# Exploring substitutions in a minibinder against a mannosaminyltransferase

The target was N-acetylglucosaminyldiphosphoundecaprenol N-acetyl-beta-D-mannosaminyltransferase from Gammaproteobacteria.

Target sequence: MIEKNEVEPIFGIKFTNISMQELIKNCFSGSLLNKVIVTPNVDHVVRFAKDQEFKNIYAKADVTVNDSRILKILSRLCRKPIKNLIPGSDLTKLLFDELKGSPQPVCIIGCDSAVIAKLREKYPKIKIDHYNPPMGFIHSENEVDKCIEYCSKSNATIFFLAVGSPRQEILAQKLKALNLNACYFCIGASILFLTGDEKRAPKFMQKLALEWLFRLLQSPKRLAKRYLVDGIKIFPIFIKELRK

Starting minibinder: SAWDFFTEEMREWIRRYLERRGYDPDYVMERLEEKYGDDQLEFAAQALAVLLFDSQPNGDFDVDGFLD

Here is the predicted structure of the unmutated complex.
Amino acid sequence: MIEKNEVEPIFGIKFTNISMQELIKNCFSGSLLNKVIVTPNVDHVVRFAKDQEFKNIYAKADVTVNDSRILKILSRLCRKPIKNLIPGSDLTKLLFDELKGSPQPVCIIGCDSAVIAKLREKYPKIKIDHYNPPMGFIHSENEVDKCIEYCSKSNATIFFLAVGSPRQEILAQKLKALNLNACYFCIGASILFLTGDEKRAPKFMQKLALEWLFRLLQSPKRLAKRYLVDGIKIFPIFIKELRK
Amino acid sequence: SAWDFFTEEMREWIRRYLERRGYDPDYVMERLEEKYGDDQLEFAAQALAVLLFDSQPNGDFDVDGFLD
């Protein structure tokens, strides 16, 4: 069971206190029926600060899990630690691993046909419904209606929405409103990791990220003045959170 | 060049990341070089790479907003 009332917001987000194992268990036990699952990172936090419409849509999500090592580190420094790191790519892989052993129909919105063909070859026992809406579809009522019609006729119990933010979160809420017997994972490019169409960053990049963050934190006054306006928009959000 | 602050493996990854999302990687680095002076460029280039890395699973990073 998801524990909403025990989580303080940080960076304007209430992260769900749930482990990877609990989330996967809840998905297959039916506890996520008609729920929207989102995986915010630094970019999403920055977008909330400048786009109230995006923030409002994202706030309607039922389960919010942390995709970002940077957010986890910063949250600990603010003494409001985000307990779990659940990258969307790892979550998606583990969901497909579970589906391999206990197949249920899934629906994937987004990804080109070549990606889906590779996915079907890798998981031949999983029935995969697939619809790739055209670029810009979220701004066309007709194209959104076509996508929703496809989804409403699918017997999938798990939807992977792979069209990027905010499009996937908007679509997820529209599908939730239909009261289908399904759950909706907003996972961006995560399926591309399963097929090899997206490659993980070199291992050294994790070290670089930590060293960069350490340098930023050691000289905050000097660096903050130069970057508050110019690009590192997570930093003023972090400082504001620290002051609380 | 902003590319000078990365190993060849990192350059290949950054290029692929940006190209798959419709950006011209060399133009992105040129915009960084125009925006930041020599004393700031290393930190800014690394900031871009770190933020691309953080956003990778969801893939939605506002490169243009970062460069503005």

All structures and binding outcomes described here were predicted by computer rather than measured.

## 1. F61->D and D62->E

The mutant carrying F61->D and D62->E scored far below the starting design, which remained the template. Both binder loop residues had only grazed target D43, yet the mutant had no reliable predicted pose. Added negative charge near an aspartate may have been unfavorable, but such faint contacts explained little.

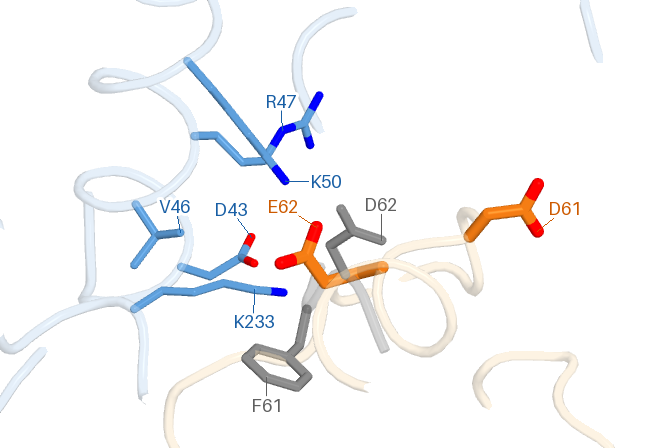
F61->D and D62->E near target D43, R47 and K50, with old side chains gray, new ones orange and target residues blue. Only one of the repeated predictions is pictured each time, with dashes for its possible hydrogen bonds; the text goes by what most predictions agree on, which may be fewer bonds.

## 2. R20->W

R20->W, in the binder's first helix, scored far below the template. The arginine had formed a salt bridge with target E198 and a hydrogen bond to the backbone of target D197. Tryptophan lacks the positive charge that suits this acidic loop, and on its own it left the binder without a dependable placement.

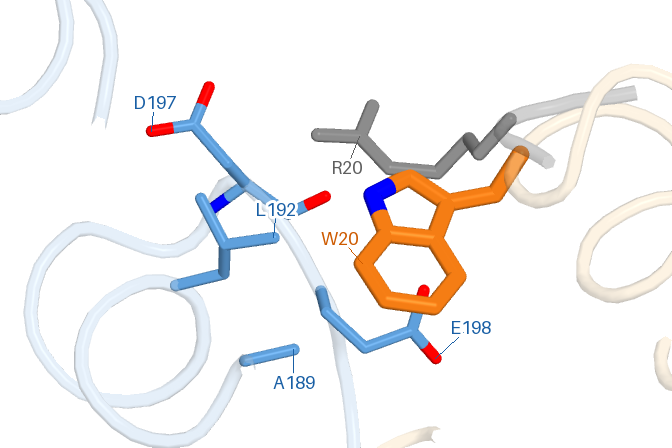
R20->W beside target A189, L192, D197 and E198.

## 3. R16->K and R20->H

Combining R16->K with R20->H gave a mutant that scored below the template. Both binder arginines had hydrogen-bonded to the backbone of target D197, whereas K16 made no lasting contact. Binder H20 rested against target L192 and replaced the salt bridge to target E198 with a hydrogen bond. The shorter side chains seemed to hold the acidic loop less well, though their effects could not be separated.

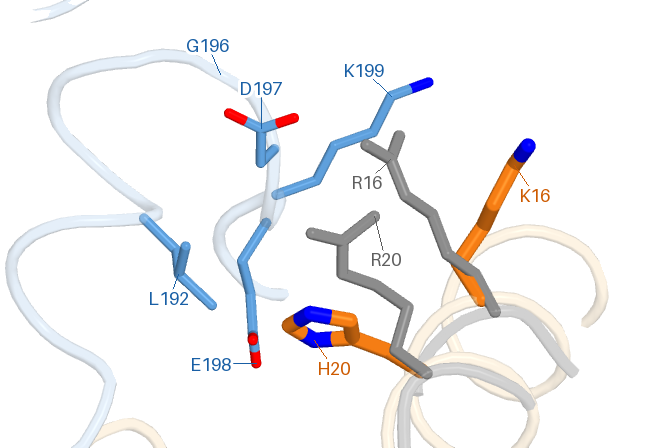
R16->K and R20->H near target L192, D197, E198 and K199.

## 4. D54->N

With D54->N in the binder's third helix, the mutant scored far below the template. The aspartate had nestled against target V42, S68 and I70, hydrogen-bonding to S68 and the V42 backbone. Asparagine has nearly the same shape, but no credible pose emerged. The pocket probably needed the charge or the paired acceptor oxygens of a carboxylate.

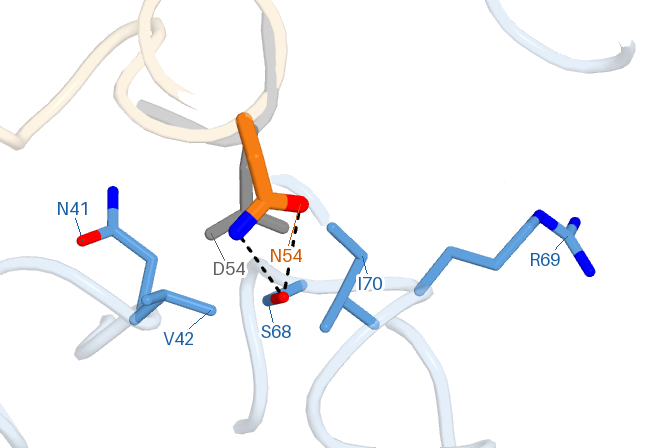
D54->N among target V42, S68, R69 and I70.

## 5. R20->W and P57->N

The pair R20->W and P57->N scored above the template and replaced it. Binder P57 had simply leaned on target D67. Asparagine hydrogen-bonded to target D67 and S89, while its backbone bonded to target A189 and S190. Unlike proline, it has both a polar side chain and a backbone NH to offer. Next door, binder N58 gained hydrogen bonds to target N41 and Q168.

Binder W20 lay against target A189 and L192, and the salt bridges from binder positions 20 and 21 to target E198 disappeared. Since R20->W alone had scored far lower, P57->N made the difference in this pair, perhaps by anchoring the loop. Whether tryptophan added anything remained unknown.

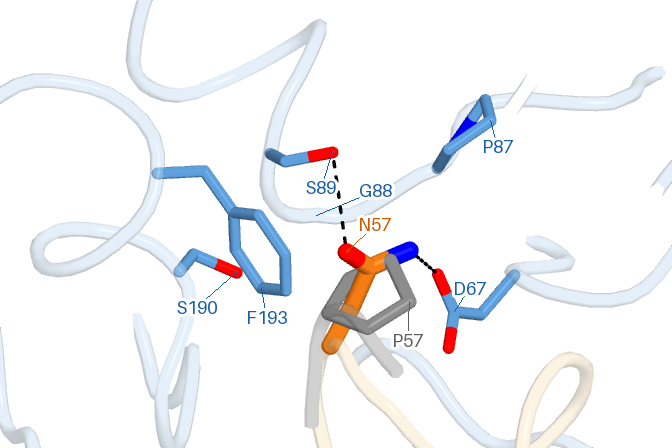
P57->N beside target D67, S89 and S190.

## 6. M10->I and D54->T

M10->I together with D54->T scored far below the new template. Binder M10 had covered target F204 and M205, and binder D54 had occupied the pocket at target V42 and S68. The mutant could not be placed with confidence. Losing the carboxylate again was a plausible cause, although branched isoleucine may also have fitted poorly.

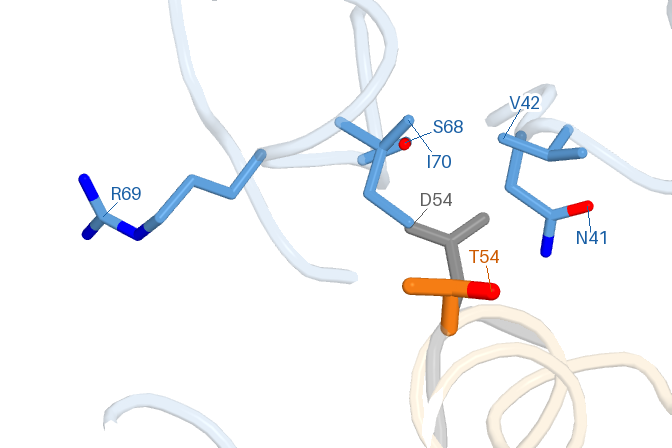
D54->T near target V42, S68 and I70, with the mutant laid onto the template's pose.

## 7. E9->R and E42->K

A mutant with E9->R and E42->K scored far below the template. Binder E9, in the first helix, had touched target F204, while binder E42, in the third, had brushed target R215. No trustworthy pose remained. Two charge reversals may have made the binder less suited to a surface bearing several arginines, but these light contacts did not establish that.

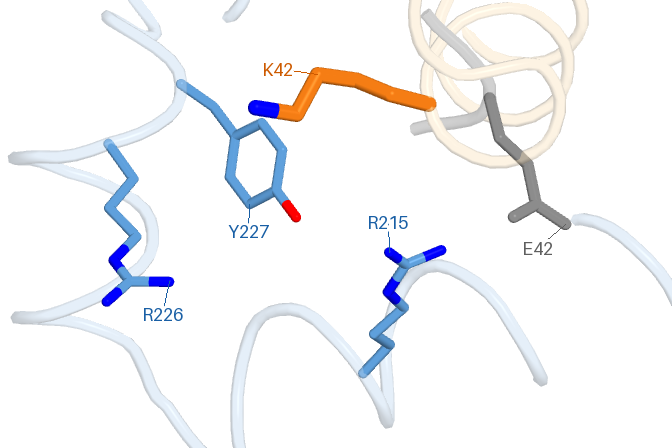
E42->K near target R215, R226 and Y227, with the mutant laid onto the template's pose.

## 8. N58->L

The loop substitution N58->L scored below the template. The asparagine side chain had hydrogen-bonded to target T39 and Q168 and to the backbones of target T39, C186 and G188. Leucine settled against target D67 and I187 and gained a backbone bond to target A189, but its hydrocarbon side chain could not sustain the polar network. That loss probably outweighed the new packing.

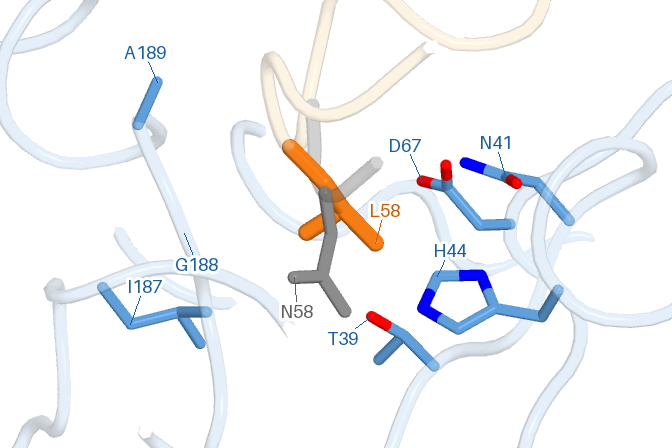
N58->L among target T39, D67, I187 and A189.

## 9. Q56->M and N57->M

Introducing Q56->M and N57->M produced a mutant that scored far below the template. Binder Q56, at the end of the third helix, had lain against target F193, and binder N57 had bonded to target D67 and S89. With both amides gone, the predicted pose became unreliable. Methionine's inability to replace those bonds was one possible reason.

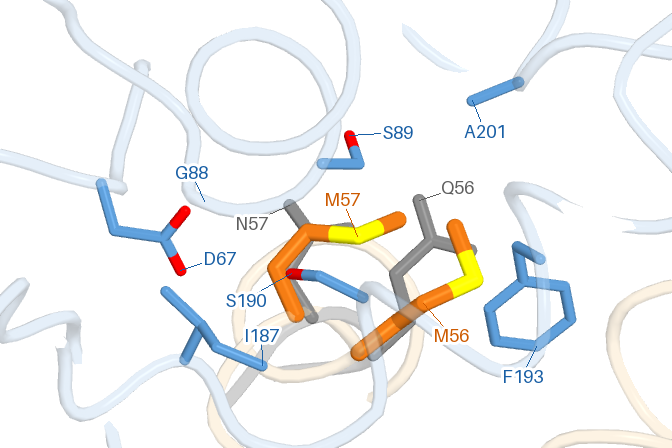
Q56->M and N57->M near target D67, S89, S190 and F193.

## 10. E9->M and A49->Y

E9->M paired with A49->Y also scored far below the template. Binder E9 had contacted target F204, and binder A49, in the third helix, had just reached target M205 and L208. The mutant had no convincing pose. Tyrosine may have crowded the site, or the glutamate may have mattered more than its contact suggested.

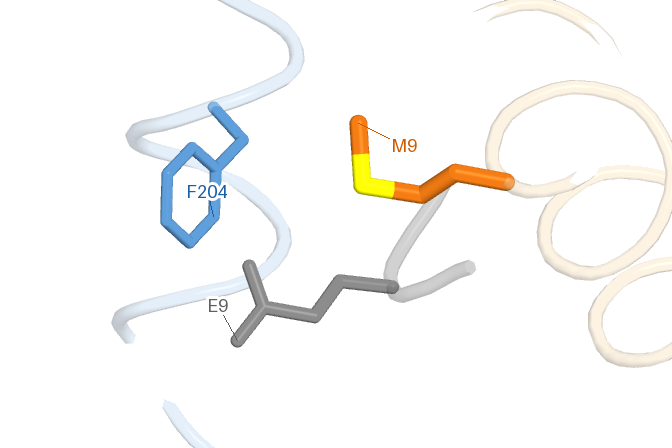
E9->M beside target F204, with the mutant laid onto the template's pose.

## 11. F61->V

On its own, F61->V scored far below the template. Both side chains only skimmed target D43, so direct contact did not explain the drop. Nearby, binder N57 lost hydrogen bonds to target D67 and A189, and binder N58 lost its bond to target N41. Phenylalanine may have helped hold the binder's loop in shape.

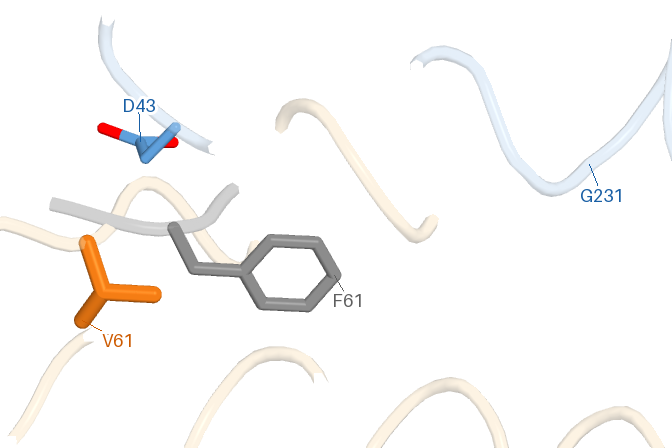
F61->V near target D43 and G231.

## 12. F53->E

F53->E, in the third helix, scored above the template and was carried forward. Phenylalanine had rested on target M205 and Q206, whereas glutamate lay against target A201 and M205 without forming a salt bridge. Binder W13 gained contact with target R200, binder V50 reached target I70, and binder Q56 bonded to the target A201 backbone.

The slimmer side chain may have allowed closer seating. However, the same W13 and Q56 contacts had appeared in lower-scoring mutants, so they could not explain the gain by themselves.

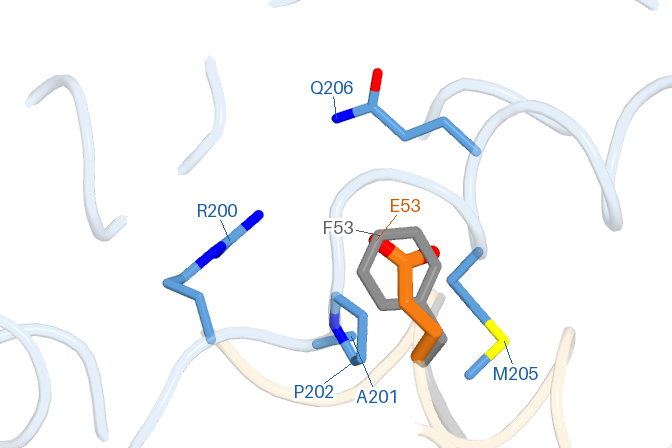
F53->E beside target R200, A201, M205 and Q206.

## 13. E9->K and Y36->A

Against this updated template, the mutant with E9->K and Y36->A scored far below. Binder E9 had touched target P202, and binder Y36, in a loop, had packed against target Y227. No secure placement was found. Alanine removed an aromatic contact, but every mutant lacking E9 had fared badly too, leaving the cause unresolved.

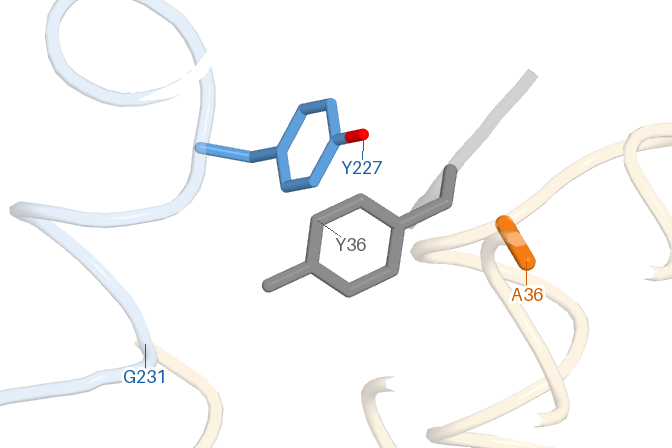
Y36->A near target Y227 and G231, with the mutant laid onto the template's pose.

## 14. W13->Y and N57->M

The combination of W13->Y and N57->M scored far below the template. Binder W13, in the first helix, had spanned target R200, A201, P202 and M205 and bonded to the target K199 backbone. The smaller tyrosine kept only A201 and P202. Binder M57 retained its backbone bonds but lost the side-chain bonds to target D67 and S89, while binder N58 lost bonds to target N41 and H44. Either substitution could have driven the decline.

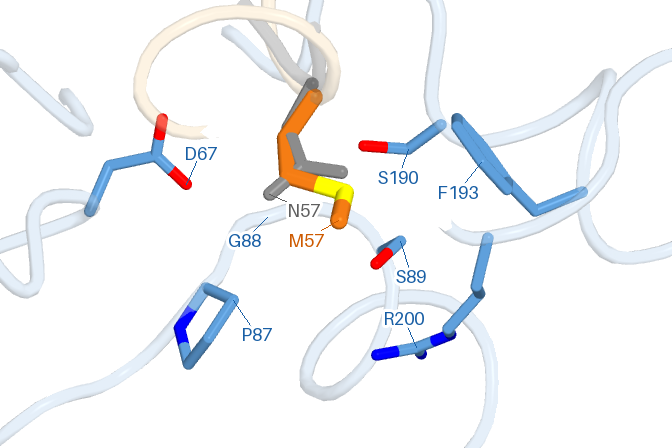
N57->M among target D67, P87, S89 and S190.

## 15. F61->H

F61->H scored below the template, which was kept. Histidine, like phenylalanine, hardly reached target D43, and the contacts offered no explanation. A smaller, more polar ring might have supported the binder's loop less well, consistent with the valine result.

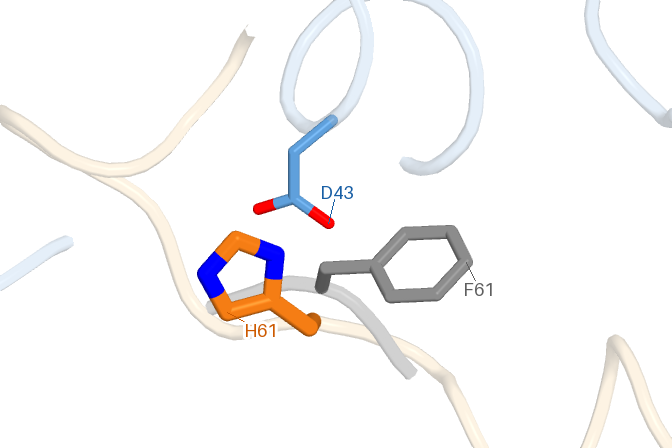
F61->H beside target D43.

## 16. F43->Q and Q46->N

With F43->Q and Q46->N, both in the third helix, the mutant scored below the template. Binder F43 had packed among target W212, R215, L216, Y227 and I232, while binder Q46 had touched target L208 and hydrogen-bonded to target R215. Both replacements made only glancing contacts. This largely hydrophobic patch apparently needed more bulk and reach, though neither substitution was tested alone.

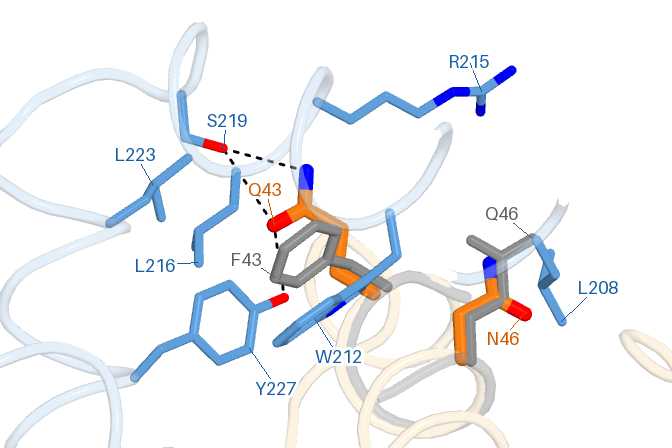
F43->Q and Q46->N near target L208, W212, R215, L216 and Y227.

## 17. N58->Y

The N58->Y mutant scored below the template. Tyrosine kept hydrogen bonds to target T39 and C186, but those to target N41, H44, Q168 and G188 were lost. Binder D54 also exchanged its bond to the target V42 backbone for bonds to target R69 and I70. The large ring seemed to preserve only part of asparagine's network while disturbing its surroundings.

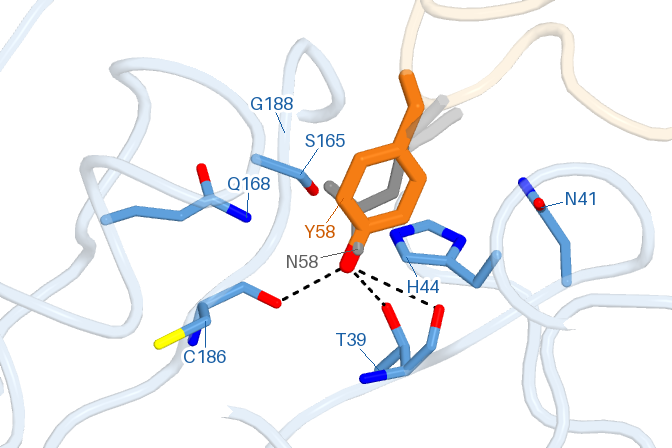
N58->Y among target T39, H44, Q168, C186 and G188.

## 18. N58->T and F61->I

N58->T combined with F61->I scored below the template. Binder T58 bonded to target N41 and A189 but lacked asparagine's links to target T39, Q168, C186 and G188. Binder I61 remained barely in touch with target D43. Other substitutions at each position had already scored lower individually, so both may have contributed.

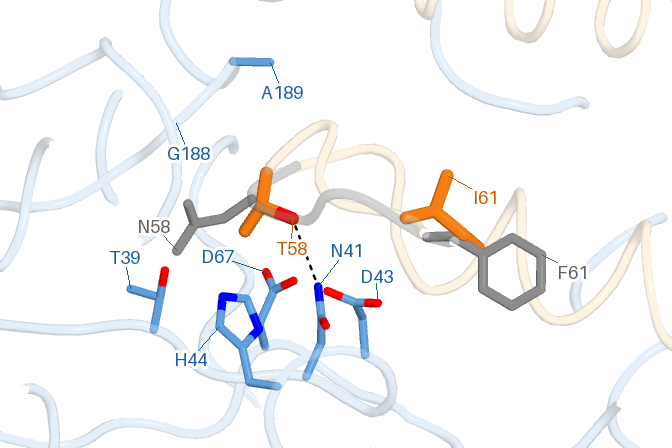
N58->T and F61->I near target T39, N41, D43 and A189.

## The final design and what the predictions favored

The best design was the mutant from trial 12, carrying R20->W, F53->E and P57->N. It scored far above the starting design and had a confidently predicted interface.

Final minibinder: SAWDFFTEEMREWIRRYLEWRGYDPDYVMERLEEKYGDDQLEFAAQALAVLLEDSQNNGDFDVDGFLD

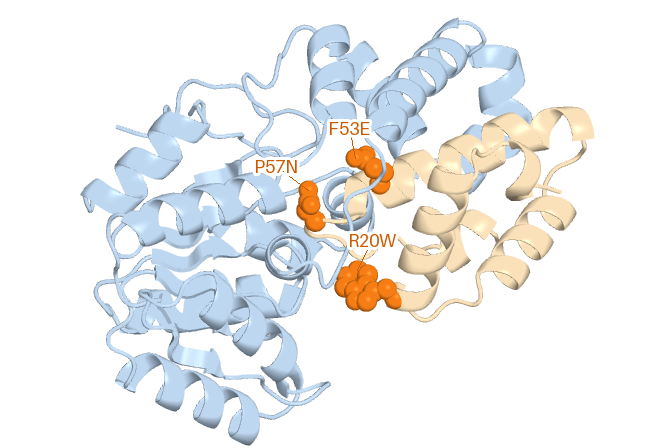
The final complex, with the target pale blue, the binder pale orange and side chains that differ from the start shown as orange spheres.

The predictions favored a precise polar core. Binder D54 supplied a carboxylate to the pocket at target V42 and S68, where even asparagine was poorly tolerated. Binder N57 and N58 supplied compact amides, the first to target D67 and S89 and the second to target T39, Q168 and the nearby backbone. Mutants with hydrophobic residues at either position, or tyrosine or threonine at 58, scored lower.

Around that core, the favored design placed large aromatic side chains on the target: binder W13 at target R200 to P202, binder Y36 at target Y227, and binder F43 at target W212. Binder M10 covered target F204 and M205, while binder R16 and Q46 reached target E198 and R215, respectively. Support for these residues came from paired substitutions, so their individual importance was uncertain.

Glutamate was preferred to phenylalanine at binder position 53, and W20 was favored only alongside N57. The predictions also argued against replacing binder F61 and, less conclusively, binder E9, even though both touched the target only lightly.